Biochemist: An arginine stands beside a hydrophobic stripe on a helix of our target, Phage protein Gp138 N-terminal domain-containing protein.

The target sequence is MGDFENMLRSMIDRAVLNLHTAQLCRVLSFDSGSLTCDLQPLFQQVRIDGTAFTLPPITNAPCLRQRYRVEGGEVREYSPHYQAGDIVLTVVAERAIDHVLAGQPADPKINRTHHLSDAIVIGVIGG

The starting minibinder is MSREEALKESKELIEDYLINAKLHNPFRVIDAFLEAVYKYGKYLSMSDLREVADYAEDFWQENFQ

Predicted structure:
């Protein structure tokens, strides 16, 4: 396989890695009023030259609320709570979530896809 | 076109391509790189093309993560 073809395969591999789907992040802060976190992604990327690249912080990531049916048929809602230093799982939405969080369909003209700023906090995994 | 001019133009083309892309997914980096190769590749060595590819990857990571 030639040098140019190797370069393209490496670029394809990195494109797959940069297509963000799930991130493990450290919580930098939690805002209980808005139920959002500021997060530091903990997975690093590797450049073509082999050096590590730290992903930028994510701001105002929304946190899931959970609803469960309790014995006897009652539905309860659990609001999230996070602390700085928690390690959390996030899921990165396929498109921009701005309008969806307001109850509207996503705007297909917004260019973002699989973007770190569209991460949603699922829960604590460590910390 | 000189090698130095081709390198400069390749990097500018990549920036313009990515800024104006209708979708910002990481595969557009490859598209931008290939466009630069199409327009300027005949003036560039393989080492130069690696530099251009590195530039495209770095620009993406700085601006569109």
């Amino acid at each position: 396989m030639g040098d140019f073809e190797n370069m393209l395969r490496s670029m394809i591999d990195r494109a797959v890695l940069n297509l963000h789907t799930a991130q493990l992040c450290r919580v930098l802060s939690f805002d209980s009023g808005s139920l959002t976190c500021d997060l530091q992604p903990l997975f690093q990327q590797v450049r073509i030259d082999g050096t590590a690249f730290t992903l930028p912080p994510i701001t105002n990531a929304p946190c899931l609320r959970q609803r469960y049916r309790v014995e006897g048929g009652e539905v309860r809602e659990y609001s999230p709570h996070y602390q700085a230093g928690d390690i959390v799982l996030t899921v990165v939405a396929e498109r921009a979530i701005d309008h969806v969080l307001a109850g509207q369909p996503a705007d297909p003209k917004i260019n973002r896809t699989h973007h770190l700023s569209d991460a949603i906090v699922i829960g604590v995994i460590g910390g | 076109m000189s090698r130095e001019e081709a390198l400069k133009e390749s990097k500018e083309l990549i920036e313009d391509y990515l800024i104006n892309a209708k979708l910002h997914n990481p595969f557009r980096v490859i598209d931008a790189f290939l466009e630069a190769v199409y327009k300027y590749g005949k003036y560039l060595s393989m080492s130069d093309l690696r530099e251009v590819a590195d530039y495209a990857e770095d620009f993406w990571q700085e601006n569109f993560q």

How do they meet?

Structural biologist: Structures and outcomes here are computed predictions, not assay measurements. The binder's second and third helices cover the target's stripe from Phe4 to Leu19, and binder Glu57 pairs with that arginine, Arg14. A binder loop reaches target Asn111 and Thr113.

Biochemist: Would Met46Tyr and Gln61Arg, both in the third helix, strengthen binding?

Structural biologist: Met46 rests against target Asp3, Phe4 and Met7, and Gln61 against target Phe53. Predicted binding stays about the same, so the start remains the incumbent, our running best. Tyr46 trades target Phe4 for a hydrogen bond to Asp3's backbone, while Arg61 approaches the target's similarly charged Arg47. Gains and costs may cancel.

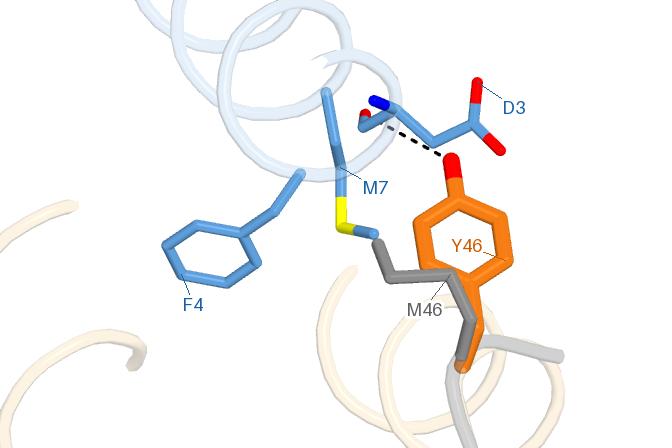
Met46Tyr, with the old side chain gray, the new one orange, and target Asp3, Phe4 and Met7 blue. Dashes in these pictures mark polar contacts in a single prediction; the discussion ignores those that don't recur across predictions.

Biochemist: Is Pro26Ile with Phe27Gly worth synthesizing for tighter binding?

Structural biologist: These second-helix residues together cover target Ala15, Val16, Asn18 and Leu19. No, it is predicted to bind far worse. Ile26 keeps only Ala15, and Gly27 makes no lasting contact, probably leaving this hydrophobic patch uncovered.

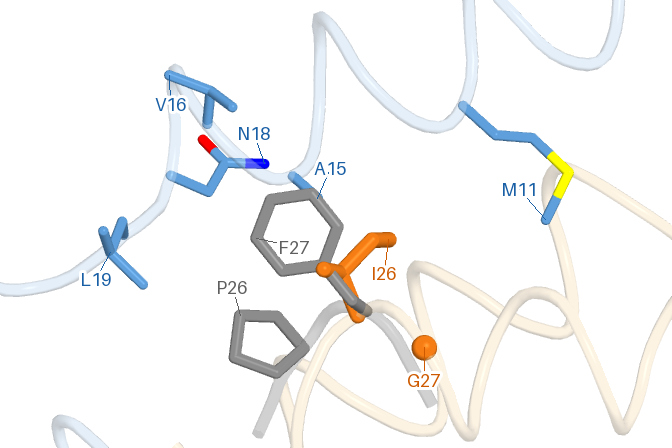
Pro26Ile and Phe27Gly beside target Ala15, Val16, Asn18 and Leu19.

Biochemist: Which way do Ala21His and Pro26Leu shift affinity?

Structural biologist: Ala21's loop backbone hydrogen-bonds to target Asn111; Pro26 touches target Ala15, Asn18 and Leu19. Predicted affinity drops sharply. His21 disengages, Leu26 misses Leu19, and binder His24 loses backbone bonds to target Asn111 and Thr113, suggesting a displaced loop.

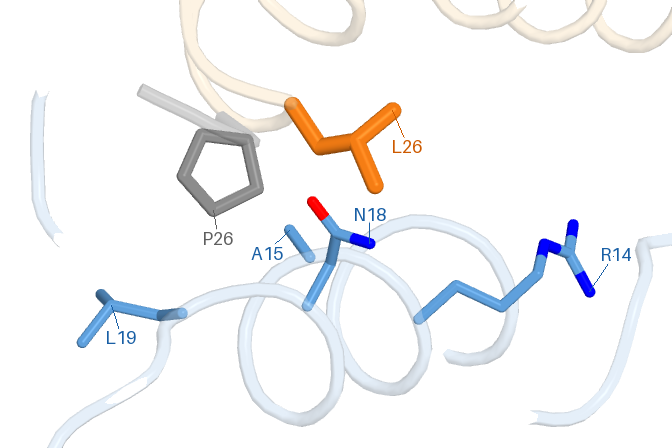
Pro26Leu beside target Ala15, Asn18 and Leu19.

Biochemist: Do Asp54Ile and Glu57Val favor binding?

Structural biologist: In the third helix, Asp54 meets target Ile48 and Glu57 forms the Arg14 salt bridge. The pair strongly disfavors predicted binding. No reliable pose emerges, so blaming the loss of two acids near target arginines is conjecture.

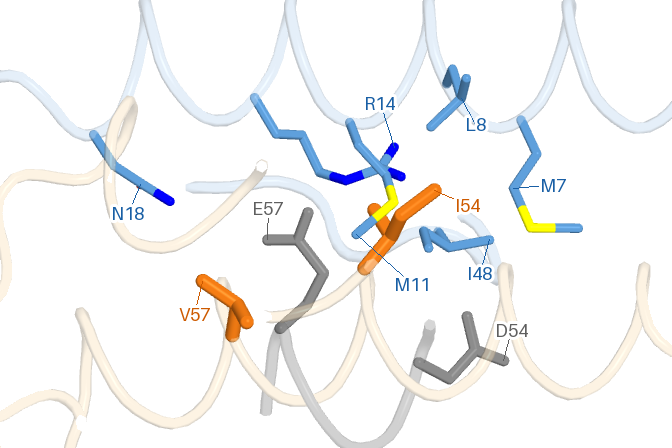
Asp54Ile and Glu57Val laid onto the incumbent's pose, with target Arg14 and Ile48.

Biochemist: Is the Leu23Gln, Phe27Tyr mutant a stronger binder?

Structural biologist: Loop residue Leu23 grazes target Arg95, Asn111 and Thr113; Phe27 covers target Ala15, Val16 and Leu19. No, it is modelled as weaker. Gln23 settles against Thr113, and binder Gln61 and Gln65 hydrogen-bond to target Gln45, but Tyr27 retains only Ala15. Its hydroxyl may suit that nonpolar patch poorly.

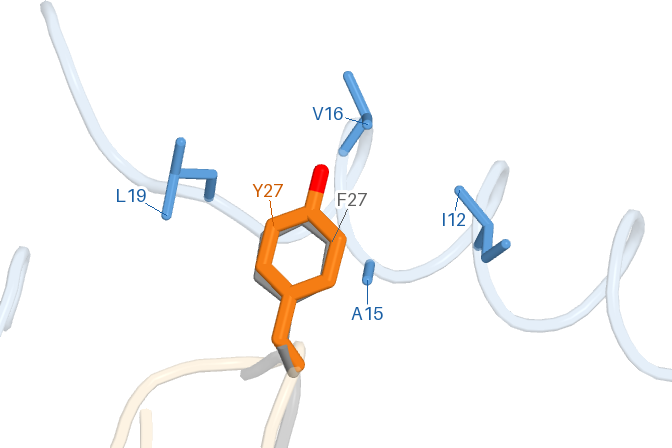
Phe27Tyr beside target Ala15, Val16 and Leu19.

Biochemist: What is the net effect of Phe27Leu with Leu34Phe?

Structural biologist: Phe27 covers that same patch, while Leu34, further along the helix, skims target Phe4 and Leu8. A net loss in predicted binding. Phe34 engages both, but binder Val37 loses Phe4, and Leu27 hardly reaches target Ala15. Leucine may be too short here.

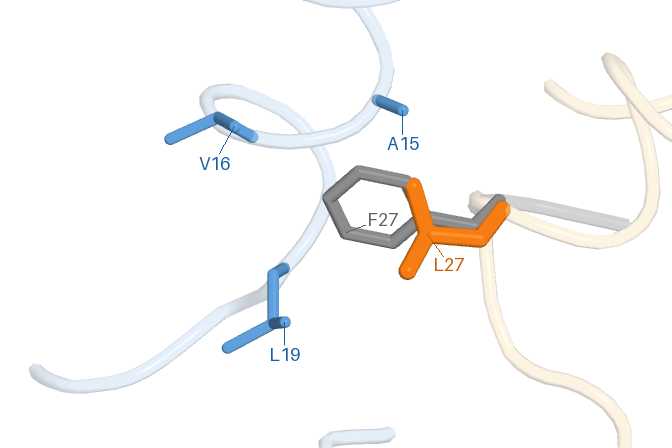
Phe27Leu beside target Ala15, Val16 and Leu19.

Biochemist: If the binder carried Arg50Met and Gln61Asp, would binding get stronger?

Structural biologist: From the third helix, Arg50 touches target Met7 and Gln61 target Phe53. Yes, predicted binding strengthens, and this mutant becomes the incumbent. Both contacts survive, and Asp61 adds a salt bridge to target Arg14, although binder Asp54 leaves target Ile48. The added charge pair and a nonpolar neighbor for Met7 could each help.

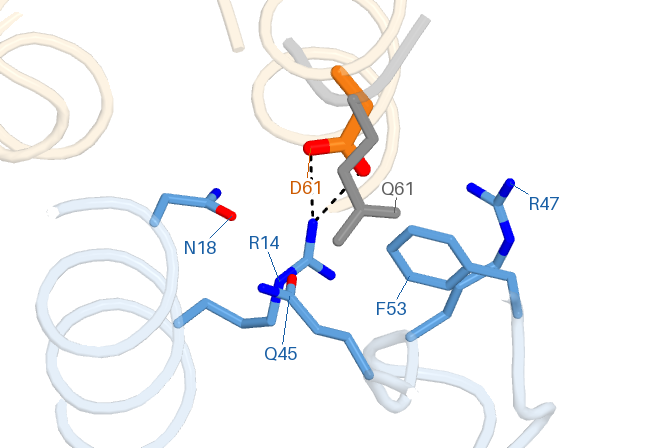
Gln61Asp beside target Arg14, Arg47 and Phe53.

Biochemist: Is Ile30Leu with Glu57Phe worth making?

Structural biologist: Second-helix Ile30 touches target Met11 and Ile12; Glu57 touches target Met11 and Ile48 while pairing with Arg14. Probably not; predicted binding looks unchanged, and the incumbent stays. Leu30 keeps both partners. Phe57 lies against target Met11, Arg14 and Ala15, and binder Asp54 pairs with target Arg47, perhaps offsetting the lost bridge.

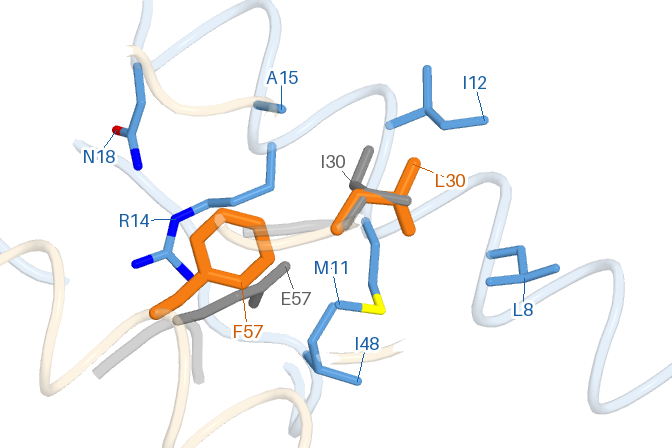
Ile30Leu and Glu57Phe beside target Met11, Ile12 and Arg14.

Biochemist: Predict how Leu23Asp with Ile30Leu shifts affinity.

Structural biologist: Leu23 now rests on target Thr113, and Ile30 on target Met11 and Ile12. Downward, by prediction. Leu30 again keeps its partners, but Asp23 moves to target Asn111, and binder Phe27 and Gln65 lose target Leu19 and Leu116, respectively. The charged loop residue is the likelier cause, though it is not isolated.

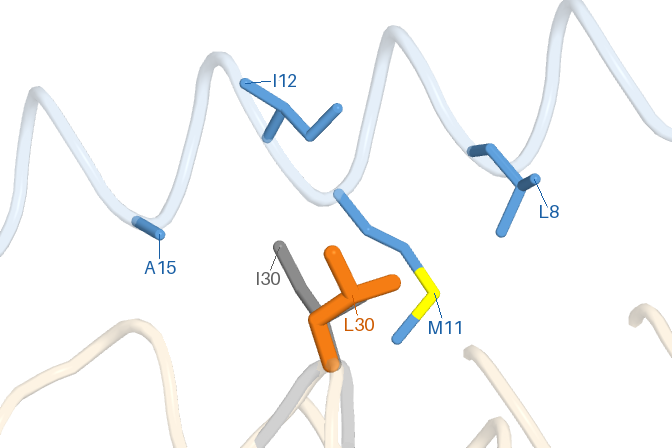
Ile30Leu beside target Met11 and Ile12.

Biochemist: Do Val37Ala and Gln65Trp favor or disfavor binding?

Structural biologist: Second-helix Val37 touches target Phe4; terminal Gln65 touches target Pro56 and shares a backbone hydrogen bond with Leu116. They favor predicted binding, and both join the incumbent. Ala37 loses its contact, but Trp65 spreads across target Phe53, Pro56 and Leu116, its backbone bonding to His20. The binder's His24 and Asn25 gain hydrogen bonds to target Thr113. Burying the large indole plausibly outweighs the lost valine.

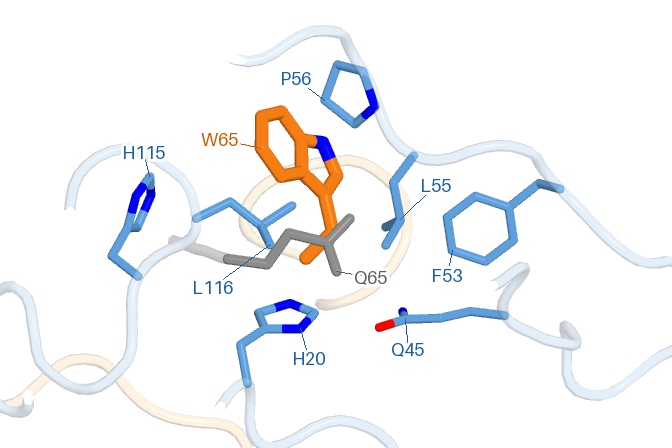
Gln65Trp beside target His20, Phe53, Pro56 and Leu116.

Biochemist: Does the Met50Phe, Glu57Gln mutant bind more strongly?

Structural biologist: Met50 touches target Met7; Glu57 meets target Ile48 and pairs with Arg14. No, it is predicted to be far weaker. Phe50 adds target Asp3, but Gln57 keeps its neighbors without the salt bridge, and binder Asp61 and Trp65 lose target Phe53 and Leu116, respectively. Glutamine may sacrifice the charge without a ring's compensating bulk.

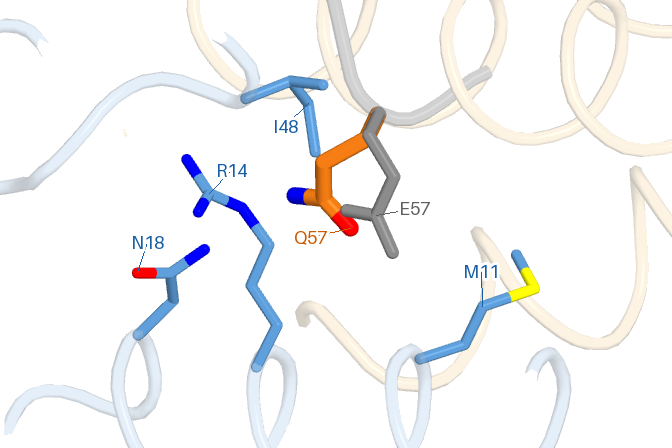
Glu57Gln beside target Arg14 and Ile48.

Biochemist: What net effect do Pro26Lys and Ala53Leu have?

Structural biologist: Pro26 nestles against target Ala15, Asn18 and Leu19, and third-helix Ala53 against target Met7 and Met11. A large predicted loss. Longer side chains may crowd these close contacts, but the pose is too uncertain to tell.

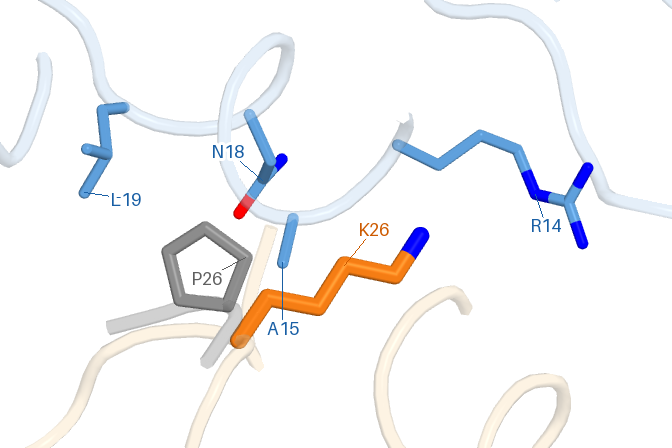
Pro26Lys with target Ala15, Asn18 and Leu19.

Biochemist: Would Phe27Tyr with Asp61Tyr strengthen binding?

Structural biologist: Phe27 now covers target Ala15 and Val16; Asp61 pairs with target Arg14 and touches Phe53. No, predicted binding weakens greatly. Tyr61 keeps Phe53 and hydrogen-bonds to target Asn18, but the salt bridge goes, and Tyr27 only brushes Ala15. Both losses probably matter.

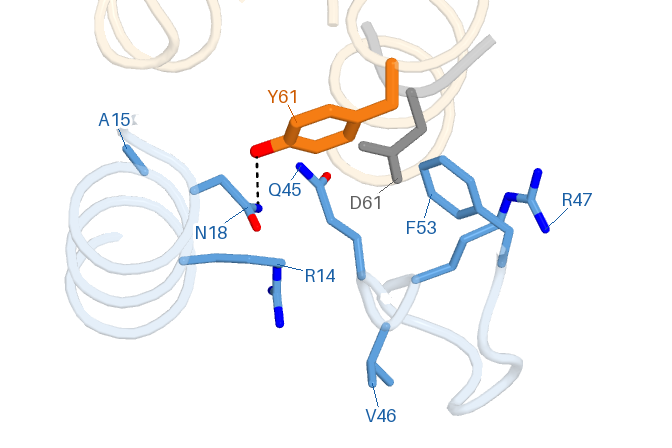
Asp61Tyr beside target Arg14, Asn18 and Phe53.

Biochemist: Does Leu23Asn with Met46Val merit synthesis?

Structural biologist: Leu23 touches target Thr113; Met46 spans target Asp3, Phe4 and Met7. No, it is expected to bind far worse. Asn23 keeps Thr113, but binder His24 loses a backbone bond there. Val46 misses Met7 and merely grazes the others, while binder Asp54 and Asp61 lose packing. Short, branched valine may anchor the third helix poorly.

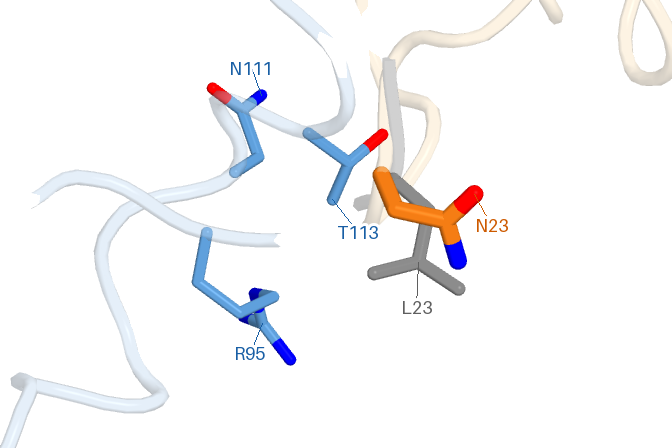
Leu23Asn beside target Arg95, Asn111 and Thr113.

Biochemist: In which direction do Pro26Ala and Asp54Glu move affinity?

Structural biologist: Pro26 contacts target Ala15, Asn18 and Leu19, and Asp54 target Ile48. Steeply downward, in the prediction. Ala26 cedes Leu19 to binder Asn25 and Phe27, Glu54 scarcely meets Ile48, and binder His24 loses a hydrogen bond to target Asn111. Proline's rigidity may help position the preceding loop.

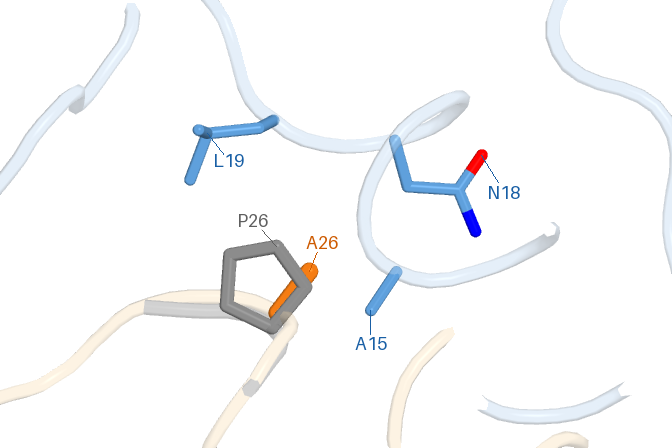
Pro26Ala beside target Ala15, Asn18 and Leu19.

Biochemist: Is binding favored by Pro26Tyr with Leu34Phe?

Structural biologist: Pro26 occupies that same niche, and Leu34 lightly touches target Phe4 and Leu8. Predicted binding is strongly disfavored. The rings may be too bulky, though there is no dependable pose to show it.

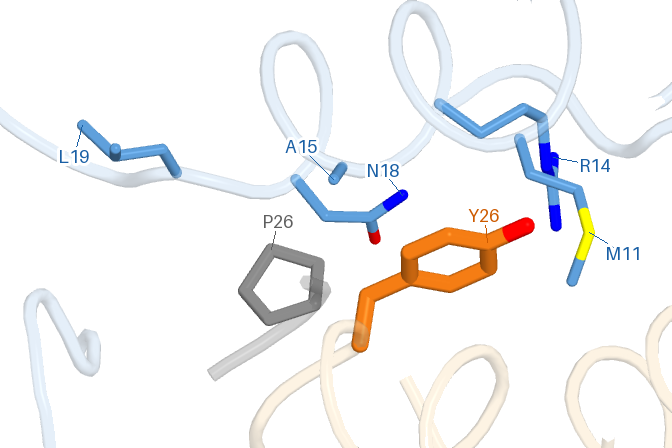
Pro26Tyr with target Ala15, Asn18 and Leu19.

Biochemist: Is the Leu23Tyr, Phe33Met mutant stronger?

Structural biologist: Leu23 meets target Thr113, while second-helix Phe33 spans target Phe4, Met7, Leu8 and Met11. No, it is predicted to bind about as well, so the incumbent stays. Met33 keeps only the methionines, but binder Leu34 and Ala37 cover the vacated surface, and Tyr23 adds target Arg95. These gains may compensate.

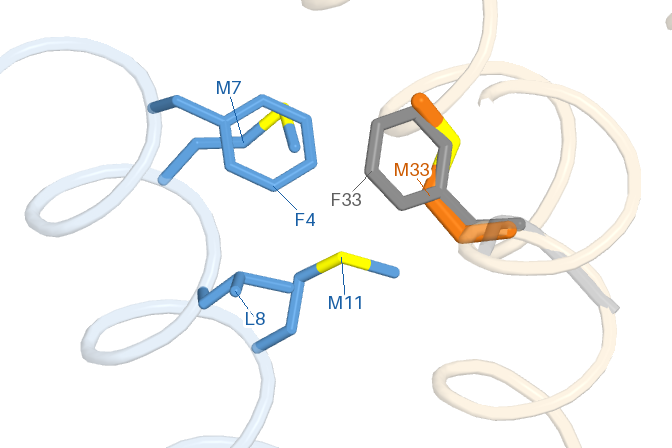
Phe33Met beside target Phe4, Met7, Leu8 and Met11.

Biochemist: What is the net result of Leu23Asp with Asp61Glu?

Structural biologist: Leu23 contacts target Thr113, and Asp61 target Arg14 and Phe53. A large loss in computed binding. Glu61 keeps the salt bridge but exchanges Phe53 for target Arg47. Asp23 shifts to target Asn111, and binder His24 loses hydrogen bonds to Asn111 and Thr113. Keeping the charge pair apparently cannot offset these rearrangements.

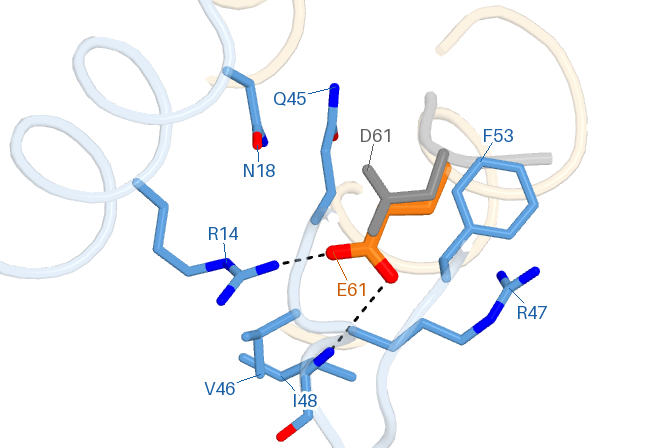
Asp61Glu beside target Arg14, Arg47 and Phe53.

Biochemist: Would binding strengthen with Lys22Glu and Glu57Arg?

Structural biologist: Loop residue Lys22 just brushes target Asn111; Glu57 meets target Ile48 and pairs with Arg14. No, predicted binding weakens greatly. Repulsion between Arg57 and target Arg14 is plausible, but no trustworthy pose supports it.

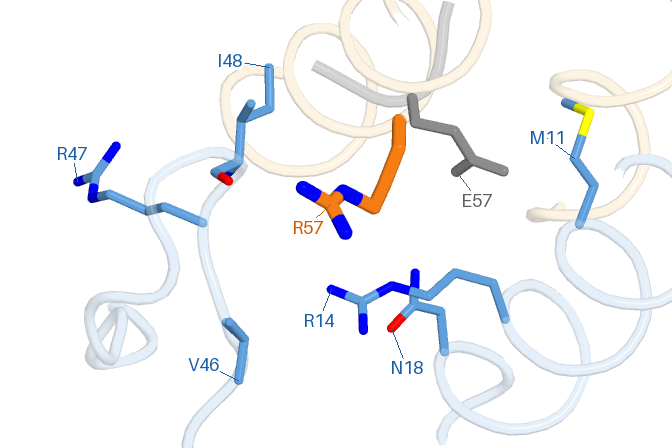
Glu57Arg with target Arg14, Arg47 and Ile48.

Biochemist: Which design comes out best, and what does this target want?

Structural biologist: The incumbent carrying Val37Ala, Arg50Met, Gln61Asp and Gln65Trp is predicted to bind better than the start, with a confidently modelled interface.

Its sequence is MSREEALKESKELIEDYLINAKLHNPFRVIDAFLEAAYKYGKYLSMSDLMEVADYAEDFWDENFW

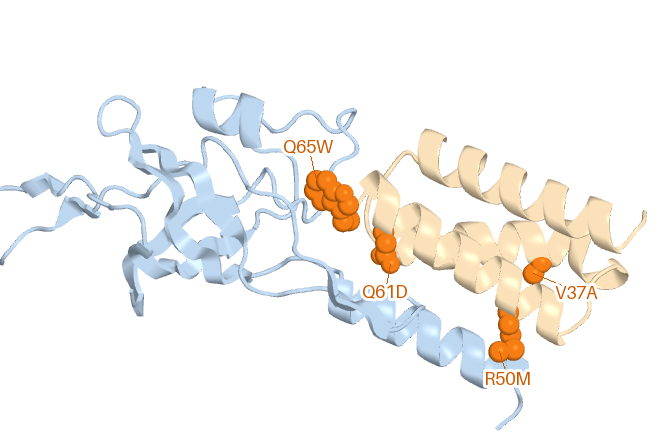
The final complex, target pale blue and binder pale orange, with side chains that differ from the start as orange spheres.

Structural biologist: Mutations came in pairs, so individual preferences are inferences. The predictions favor hydrophobic cover for the target helix, supplied by binder Pro26, Phe27, Ile30, Phe33, Met46, Met50 and a small Ala53. Leucine at 30, methionine at 33 and tyrosine at 46 appear tolerable.

They also favor binder Glu57 and Asp61 around target Arg14, although phenylalanine at 57 may substitute packing for charge. A large aromatic at binder position 65 suits target Phe53, Pro56 and Leu116. In the loop, leucine or tyrosine suits position 23, with His24 hydrogen-bonded to target Asn111 and Thr113.

They argue against replacing binder Pro26 or Phe27, putting aspartate or an amide at 23, shortening 46 to valine, or placing valine, glutamine or arginine at 57. Mutants that enlarge Leu34, Ala53, Asp54 or Asp61 are also predicted to bind worse.